# Designing a minibinder against BrxF

The target is BrxF, a P-loop-containing protein of the BREX-3 system from Candidatus Chloroploca. The site lies mainly along a helix that mixes hydrophobic and charged side chains.

Target sequence, possibly a single domain: MAVRREGTLVQHSHLLFSLERFLAVQPYYPCCILAHPDLRQLHEAAAIIRAHYDWPVLSLGAVLSEALRDVVPHQRAQTTHAVLCAALSPVAPGPLLCGEIDLLFEPSLQLDPLRLLREVSRSATIIVLWPGTILAGTLAYAVPAHHHYRTWRSTDLMAECVVSL

Starting binder, 88 residues: MSKKERFEKLGAEIVEENPELLDMVAMILKMIKSGEGYKNLDRLAKVFIDAVEENVEDEEKAEELIKVLEEIVKERKEEARRRRRRRR

Predicted complex (target, then binder):
């Protein structure tokens, strides 16, 4: 039985089609979650998007690790919000790719990463490279055995704002 | 047969041989039926047309489907232009 490359070509078109659908809906929180538990698939999706749209890329890990280095723990959640809004300002109204989001899930930040990302998307349209899964209306970060594993019910998310890669 | 009905029929035939296109055909139909603005339909149609050209081996069916979709988008564009004129 021969395996055809048609799935790869359809995956590229399906990704681009999903993004155009998201942009067309113009949601109140223009935050699109591109979910896959394998970082290689997230990197491939990013490459496809950058080749097609030439949107800028923001590393949340790089931005936040620098900005939070000397911030006392009790101020980190508020500082995170302000830092992300400031990082989005030069590229508003977007769209832009947001990757390396793992720092948002650190318990010491005491924040809701999904809520935060949606709130900051009011400043610019963001496409989030999310290391996790979407299954049966549940969005998950990481896998159940992971120390920072976390889930959300997707009842507040429009179907067009979440894509399982 | 209306253009919407022609697109639906041709789309179903294409999906029989290319089931990976089902979701795209279904979404395009949803936008056609909902009266979505022509600009959004046009953008999704362009991505869909590229996918059809790359994946569908039956060139005659592919060309027919693409032509019907382009005609639907064109009609939506003309309807939007006429509505702006009447309001003025």
């Amino acid at each position: 039985m021969a395996v055809r490359r048609e799935g790869t070509l359809v995956q590229h078109s399906h990704l681009l089609f999903s993004l155009e659908r998201f942009l067309a809906v113009q949601p109140y929180y223009p935050c699109c979650i591109l979910a896959h538990p394998d970082l290689r698939q997230l990197h491939e999706a990013a490459a496809i998007i950058r080749a097609h749209y030439d949107w800028p890329v923001l590393s949340l890990g790089a931005v936040l690790s620098e900005a939070l280095r000397d911030v006392v723990p009790h101020q980190r959640a508020q500082t995170t919000h302000a830092v992300l809004c400031a990082a989005l300002s030069p590229v508003a109204p977007g769209p832009l790719l947001c990757g390396e989001i793992d720092l948002l899930f650190e318990p010491s930040l005491q924040l809701d990463p999904l809520r935060l990302l949606r709130e900051v998307s009011r400043s610019a349209t963001i496409i989030v490279l999310w290391p996790g899964t979407i299954l049966a209306g549940t969005l998950a970060y990481a896998v159940p055995a992971h120390h920072h594993y976390r889930t959300w019910r997707s009842t507040d998310l429009m179907a067009e704002c979440v894509v399982s890669l | 047969m209306s253009k919407k009905e022609r697109f639906e029929k041709l789309g179903a035939e294409i999906v029989e041989e290319n089931p990976e296109l089902l979701d795209m055909v279904a979404m395009i139909l949803k936008m056609i039926k909902s009266g979505e603005g022509y600009k959004n339909l046009d953008r999704l149609a362009k991505v869909f047309i590229d996918a059809v050209e790359e994946n569908v081996e039956d060139e005659e069916k592919a060309e027919e489907l693409i032509k019907v979709l382009e005609e639907i988008v064109k009609e939506r564009k003309e309807e939007a232009r006429r509505r702006r004129r009447r309001r003025r």

All structures and binding outcomes here are computed predictions rather than measurements, and only experiments could confirm them.

Initially, the binder's second helix supplies M24, M27 and I28, and its third supplies L44 and V47, all gathered around target F17. Binder R43 forms a salt bridge with target E20. Each candidate is made from the template, the best design so far, and compared with it.

## Candidate 1

Problem: What follows from K to F at position 30, R to A at position 43 and L to M at position 44?

Solution: The calculation disfavors this candidate and finds no reliable pose. In the template, R43 pairs with target E20 and L44 rests against target F17, E20 and R21, while K30 has no steady contact. Losing the salt bridge or reshaping that packing could be responsible.

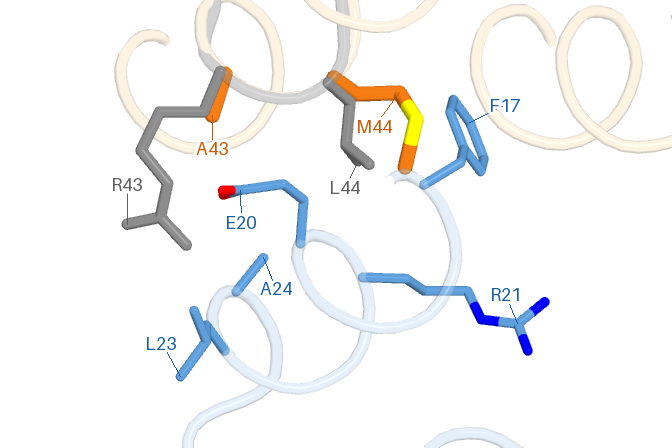
Mutations at positions 43 and 44 overlaid on the template's pose near target F17, E20 and R21, with old side chains gray, new ones orange and target residues blue. The close-ups each come from a single predicted structure, whose polar contacts are dashed; only those that persist from model to model count as bonds in the text.

## Candidate 2

Problem: How do D to L at position 23 and L to Y at position 44 fare?

Solution: They are predicted to impair binding, and no convincing complex emerges. Binder D23 only grazes target H14, so suspicion falls on position 44, where a bulky tyrosine may not fit leucine's place.

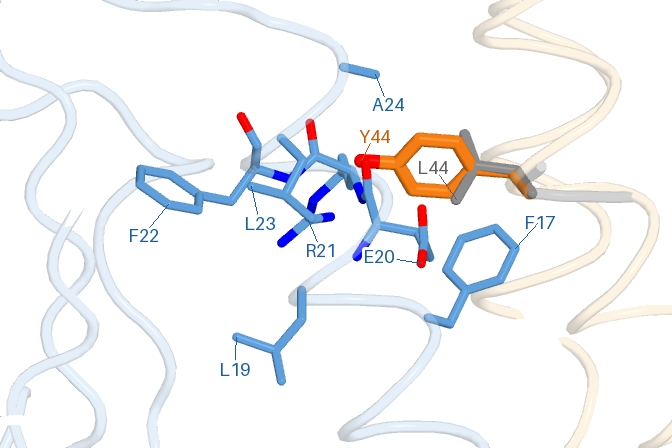
L to Y at position 44, overlaid on the template's pose near target F17, E20 and R21.

## Candidate 3

Problem: What do M to Y at position 27 and V to A at position 47 do?

Solution: They are expected to enhance affinity greatly, and this becomes the template. Binder Y27 keeps methionine's contacts with target F17 and R21, adding packing and a hydrogen bond to target E160. Binder A47 still meets target F17 but gives up L16. Tyrosine's broad ring and polar tip plausibly explain the gain, though neither mutation is tested alone.

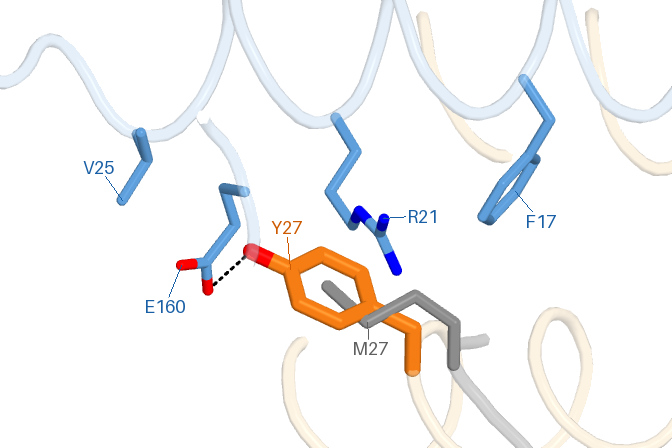
M to Y at position 27, with target F17, R21, V25 and E160.

## Candidate 4

Problem: What comes of R to L at position 43 and E to T at position 57?

Solution: The result is a far poorer predicted binder, with no dependable pose. Binder E57 has no steady target contact, whereas R43 pairs with target E20. Leucine cannot replace that positive charge, which is the likelier cause.

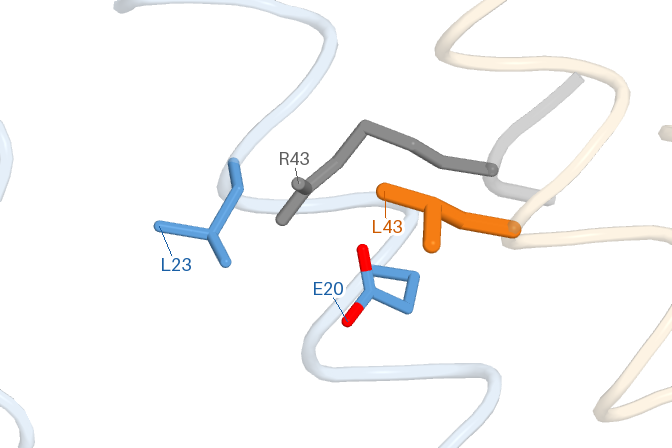
R to L at position 43, with target E20 and L23.

## Candidate 5

Problem: What does L to A at position 44 do alone?

Solution: It is predicted to destabilize the complex severely, leaving the binder's placement uncertain. Binder L44 spans target F17, E20 and R21. A methyl group is probably too short to cover the ring and the hydrocarbon stems of those charged residues.

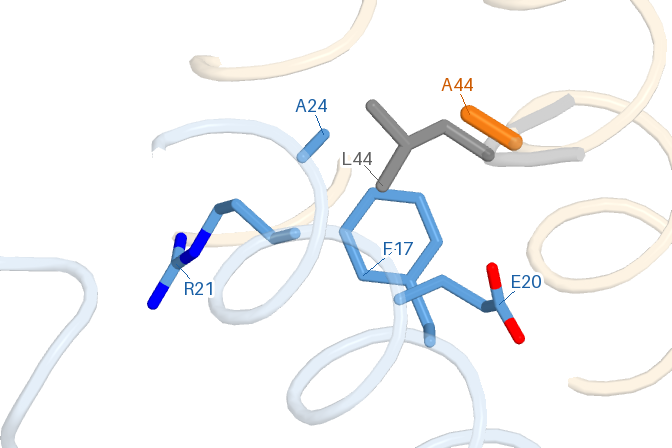
L to A at position 44, with target F17, E20 and R21.

## Candidate 6

Problem: How do N to D at position 40 and F to L at position 48 fare?

Solution: The calculation strongly disfavors them. Binder D40 still touches target A24 but loses the hydrogen bond to its backbone, presumably because aspartate lacks asparagine's donor. Binder F48 lies against target F17 in the template, while L48 hardly reaches it. Binder Y27 also loses packing against target E160, and binder E54 its hydrogen bond to target S13. Either mutation could be responsible.

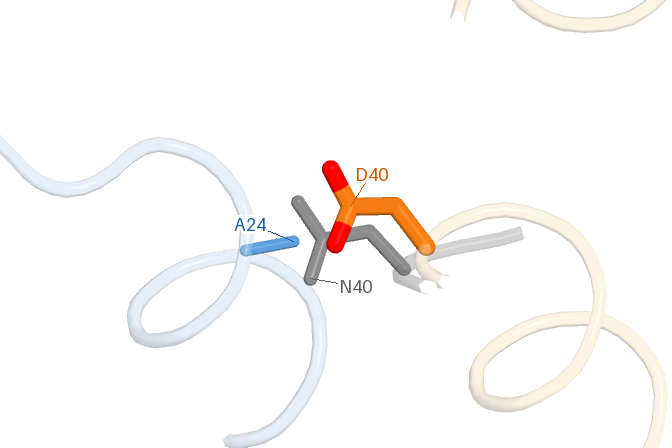
N to D at position 40, with target A24.

## Candidate 7

Problem: What follows from Y to D at position 27, N to F at position 40 and N to W at position 55?

Solution: Together they are expected to reduce affinity. Binder D27 gains a salt bridge with target R21 but loses target E160. Binder F40 meets target L23 and A24 without the backbone hydrogen bond, and position 55 trades faint contacts with target V10 and S13 for equally faint ones with R4 and R5. The gains apparently cannot repay the losses.

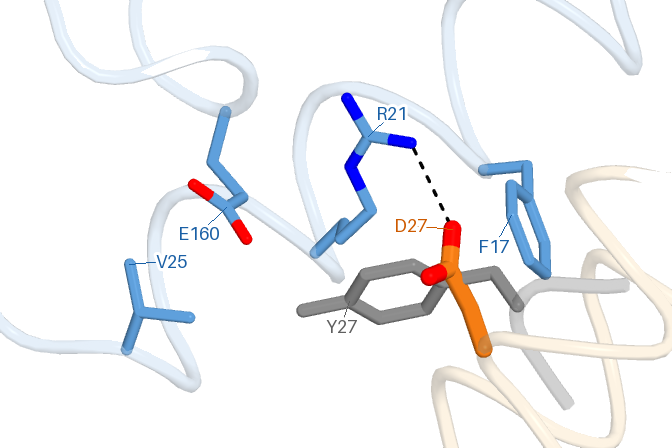
Y to D at position 27, with target F17, R21 and E160.

## Candidate 8

Problem: What about M to A at position 24, I to F at position 28 and N to V at position 40?

Solution: These are predicted to impair binding greatly, and no trustworthy pose remains. In the template, M24 covers target H14 and F17, I28 touches target F17, and N40 bonds to target A24. Disturbing all three may be too much, but their shares cannot be separated.

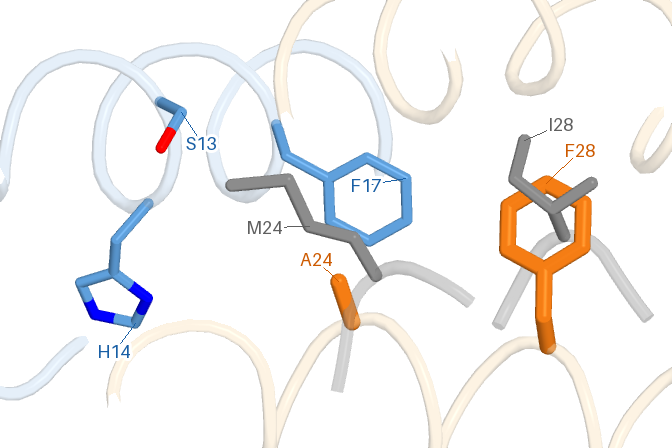
M to A at position 24 and I to F at position 28, with target S13, H14 and F17.

## Candidate 9

Problem: What comes of R to E at position 6, L to N at position 44 and R to A at position 84?

Solution: This is a much poorer predicted binder, without a reliable pose. Neither arginine steadily contacts the target. Polar asparagine probably suits the surface beside target F17 badly, consistent with the need for hydrophobic packing suggested by candidate 5.

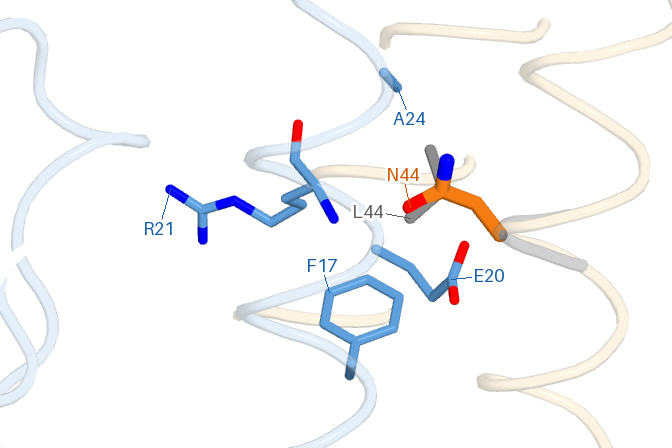
L to N at position 44, with target F17, E20 and R21.

## Candidate 10

Problem: What do A to Y at position 47 and E to L at position 57 do?

Solution: Predicted binding is about unchanged, so the template stays. Where binder A47 touches only target F17, Y47 also reaches target L16, E20 and H52, hydrogen bonding to the last. Position 57 remains out of contact. Extra contacts evidently need not bring an advantage.

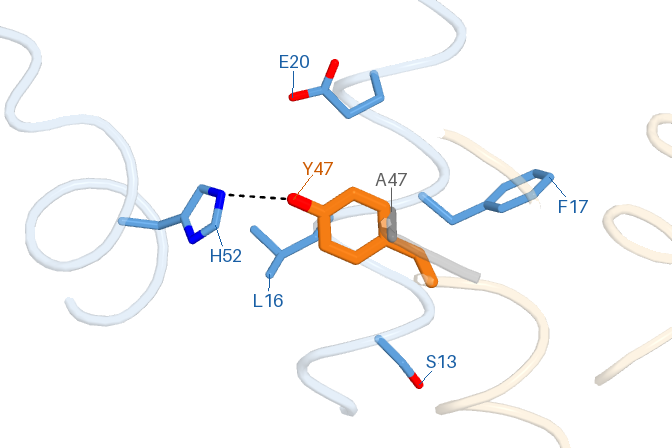
A to Y at position 47, with target L16, F17, E20 and H52.

## Candidate 11

Problem: How do A to G at position 47, F to Y at position 48 and E to R at position 57 fare?

Solution: They are predicted to destabilize the complex. Binder positions 47 and 48 both slip from packing against target F17 to merely brushing it, and R57 makes no steady contact. Glycine may also loosen the helix.

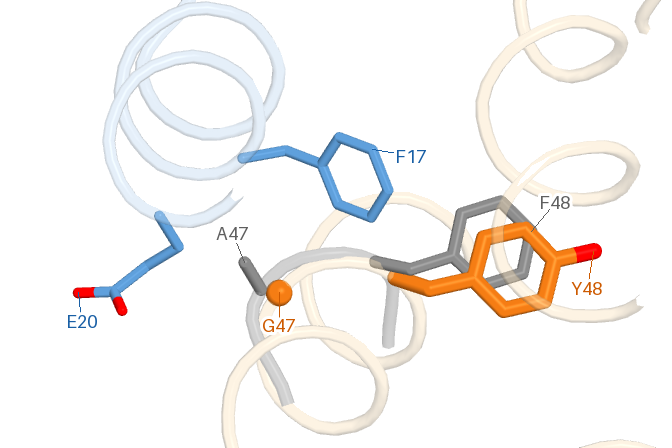
A to G at position 47 and F to Y at position 48, with target F17 and E20.

## Candidate 12

Problem: What does M to V at position 24 do?

Solution: Expected affinity stays about level, and the mutation is not kept. Valine preserves the contacts with target H14 and F17, while binder A47 picks up target E20. A smaller hydrophobic side chain seems sufficient here.

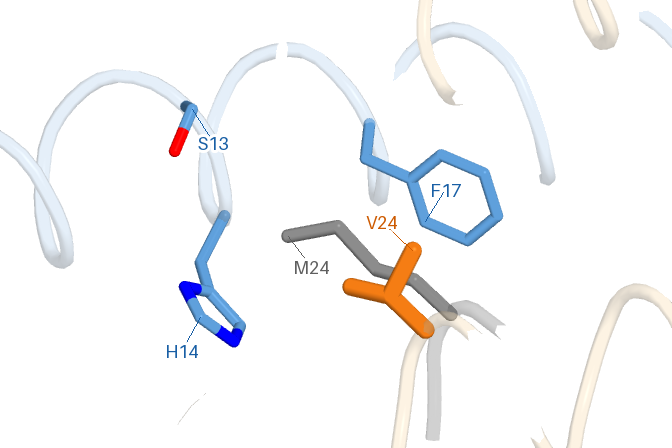
M to V at position 24, with target S13, H14 and F17.

## Candidate 13

Problem: What follows from M to K at position 24 and L to R at position 44?

Solution: The pair is heavily disfavored by the calculation, which cannot place the binder confidently. Both original side chains lie against target F17. Burying charges there is probably costly, and target R21 may repel the new arginine.

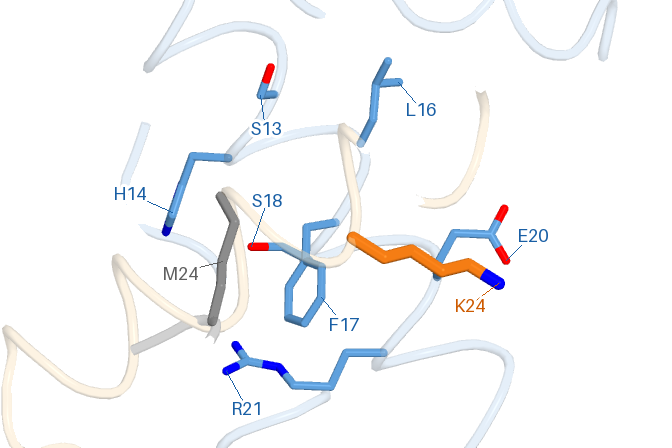
M to K at position 24, overlaid on the template's pose near target S13, H14 and F17.

## Candidate 14

Problem: How does M to F at position 24 fare?

Solution: It gives a poorer predicted binder. Phenylalanine retains target H14 and F17 and adds S13, so the contacts do not explain the decline. Perhaps a rigid ring fits less comfortably than methionine or valine.

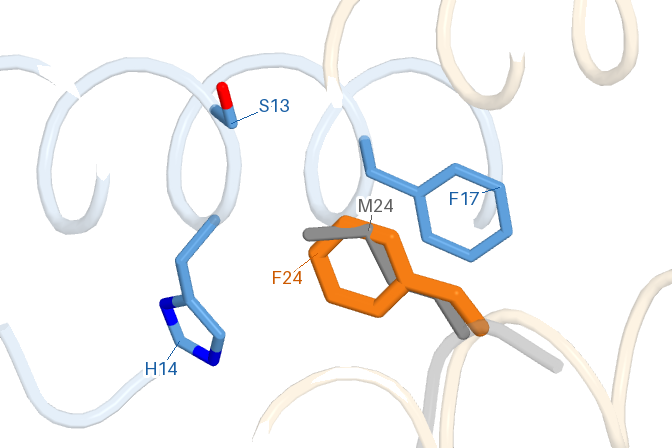
M to F at position 24, with target S13, H14 and F17.

## Candidate 15

Problem: What comes of L to S at position 41?

Solution: It is predicted to improve binding, and this becomes the template. Neither side chain steadily touches the target, although binder A47 gains packing against target E20. The effect may be indirect, through a small adjustment of the third helix.

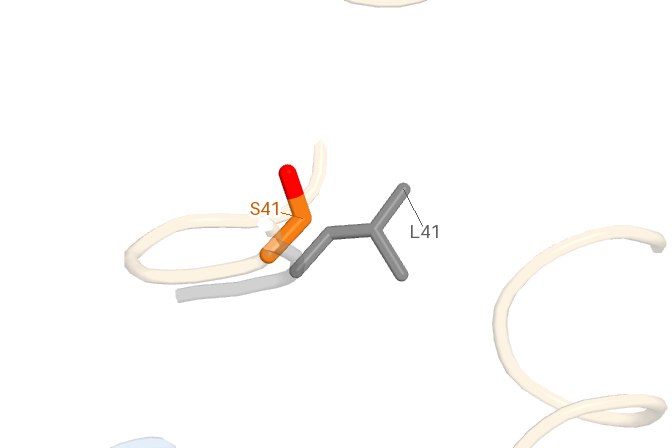
L to S at position 41, with no target residue near enough to draw.

## Candidate 16

Problem: What do G to A at position 11 and A to V at position 47 do?

Solution: They are expected to reduce affinity. Position 11 stays out of contact, while V47 keeps target F17 and exchanges target E20 for L16. Binder E20 gains a backbone hydrogen bond with target H14, but binder F48 loses target F17 and binder E54 loses its bond to target S13. Which mutation tips the balance is unclear.

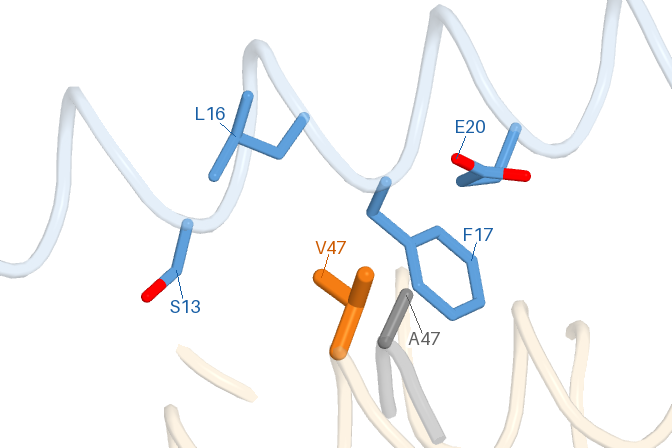
A to V at position 47, with target L16, F17 and E20.

## Candidate 17

Problem: What about P to E at position 19, A to I at position 45 and A to V at position 47?

Solution: The calculation favors this set, making it the template. Binder V47 again exchanges target E20 for L16. Binder E20 gains the backbone bond with target H14 and binder N40 bonds to target Q26, while binder E54 loses target S13. Positions 19 and 45 make no steady contact, yet comparison with candidate 16 suggests that valine's accompanying mutations matter, perhaps by adjusting the helices.

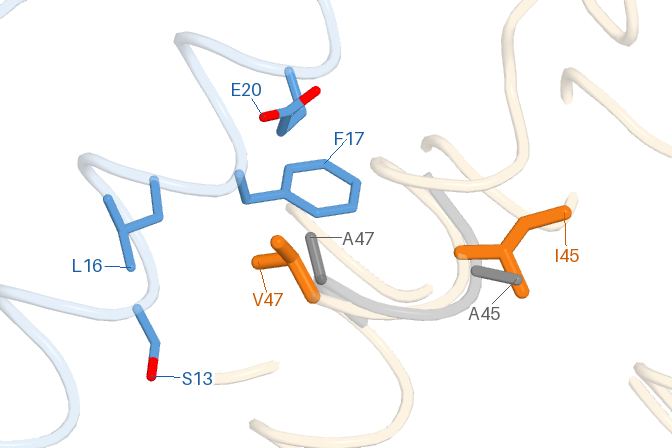
A to V at position 47 and A to I at position 45, with target L16, F17 and E20.

## Candidate 18

Problem: How do G to I at position 37 and K to R at position 77 fare?

Solution: The calculation shows no clear preference, so the template stands. Neither position steadily contacts the target before or after. Binder E20 loses its backbone bond with target H14 at no evident cost.

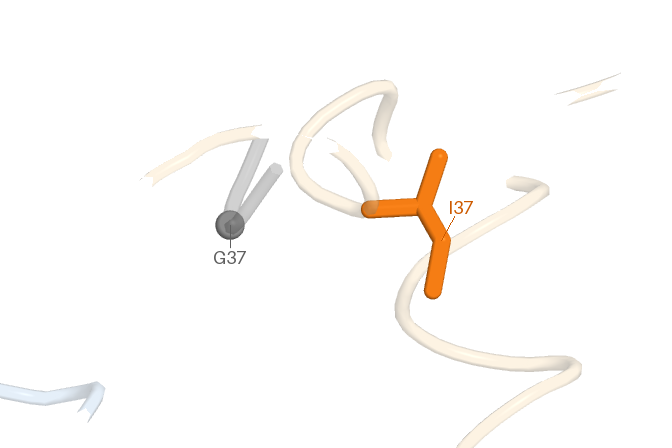
G to I at position 37, with the template overlaid on the new pose and no target residue near enough to draw.

## What the target wants

The best design is candidate 17, a far better predicted binder than the start. It carries E19, Y27, S41 and I45, with position 47 back at valine.

Final sequence: MSKKERFEKLGAEIVEENEELLDMVAYILKMIKSGEGYKNSDRLIKVFIDAVEENVEDEEKAEELIKVLEEIVKERKEEARRRRRRRR

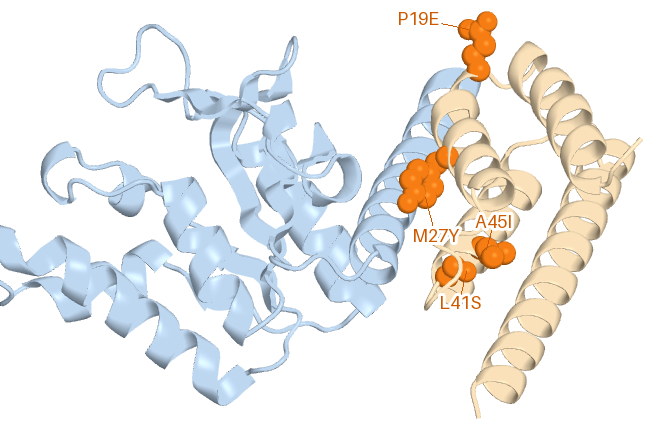
The final complex, with the target pale blue, the binder pale orange and side chains that differ from the start as orange spheres.

The predictions favor a hydrophobic cluster around target F17, built from binder M24, Y27, I28, L44, V47 and F48. Leucine at position 44 has the clearest support, since every candidate replacing it is disfavored. Position 24 accepts methionine or valine, while position 47 accommodates alanine, valine or tyrosine, depending on context.

Around this cluster, they favor matched polar partners: binder Y27 for target E160, binder R43 for target E20, and binder N40 for target A24 or Q26, although these preferences rest on combined mutations. Serine at position 41 is favored without a direct contact.

The calculations argue against shrinking position 44, placing phenylalanine at position 24 and, less certainly, adding charge beside target F17, replacing binder F48 or removing the salt bridge at position 43.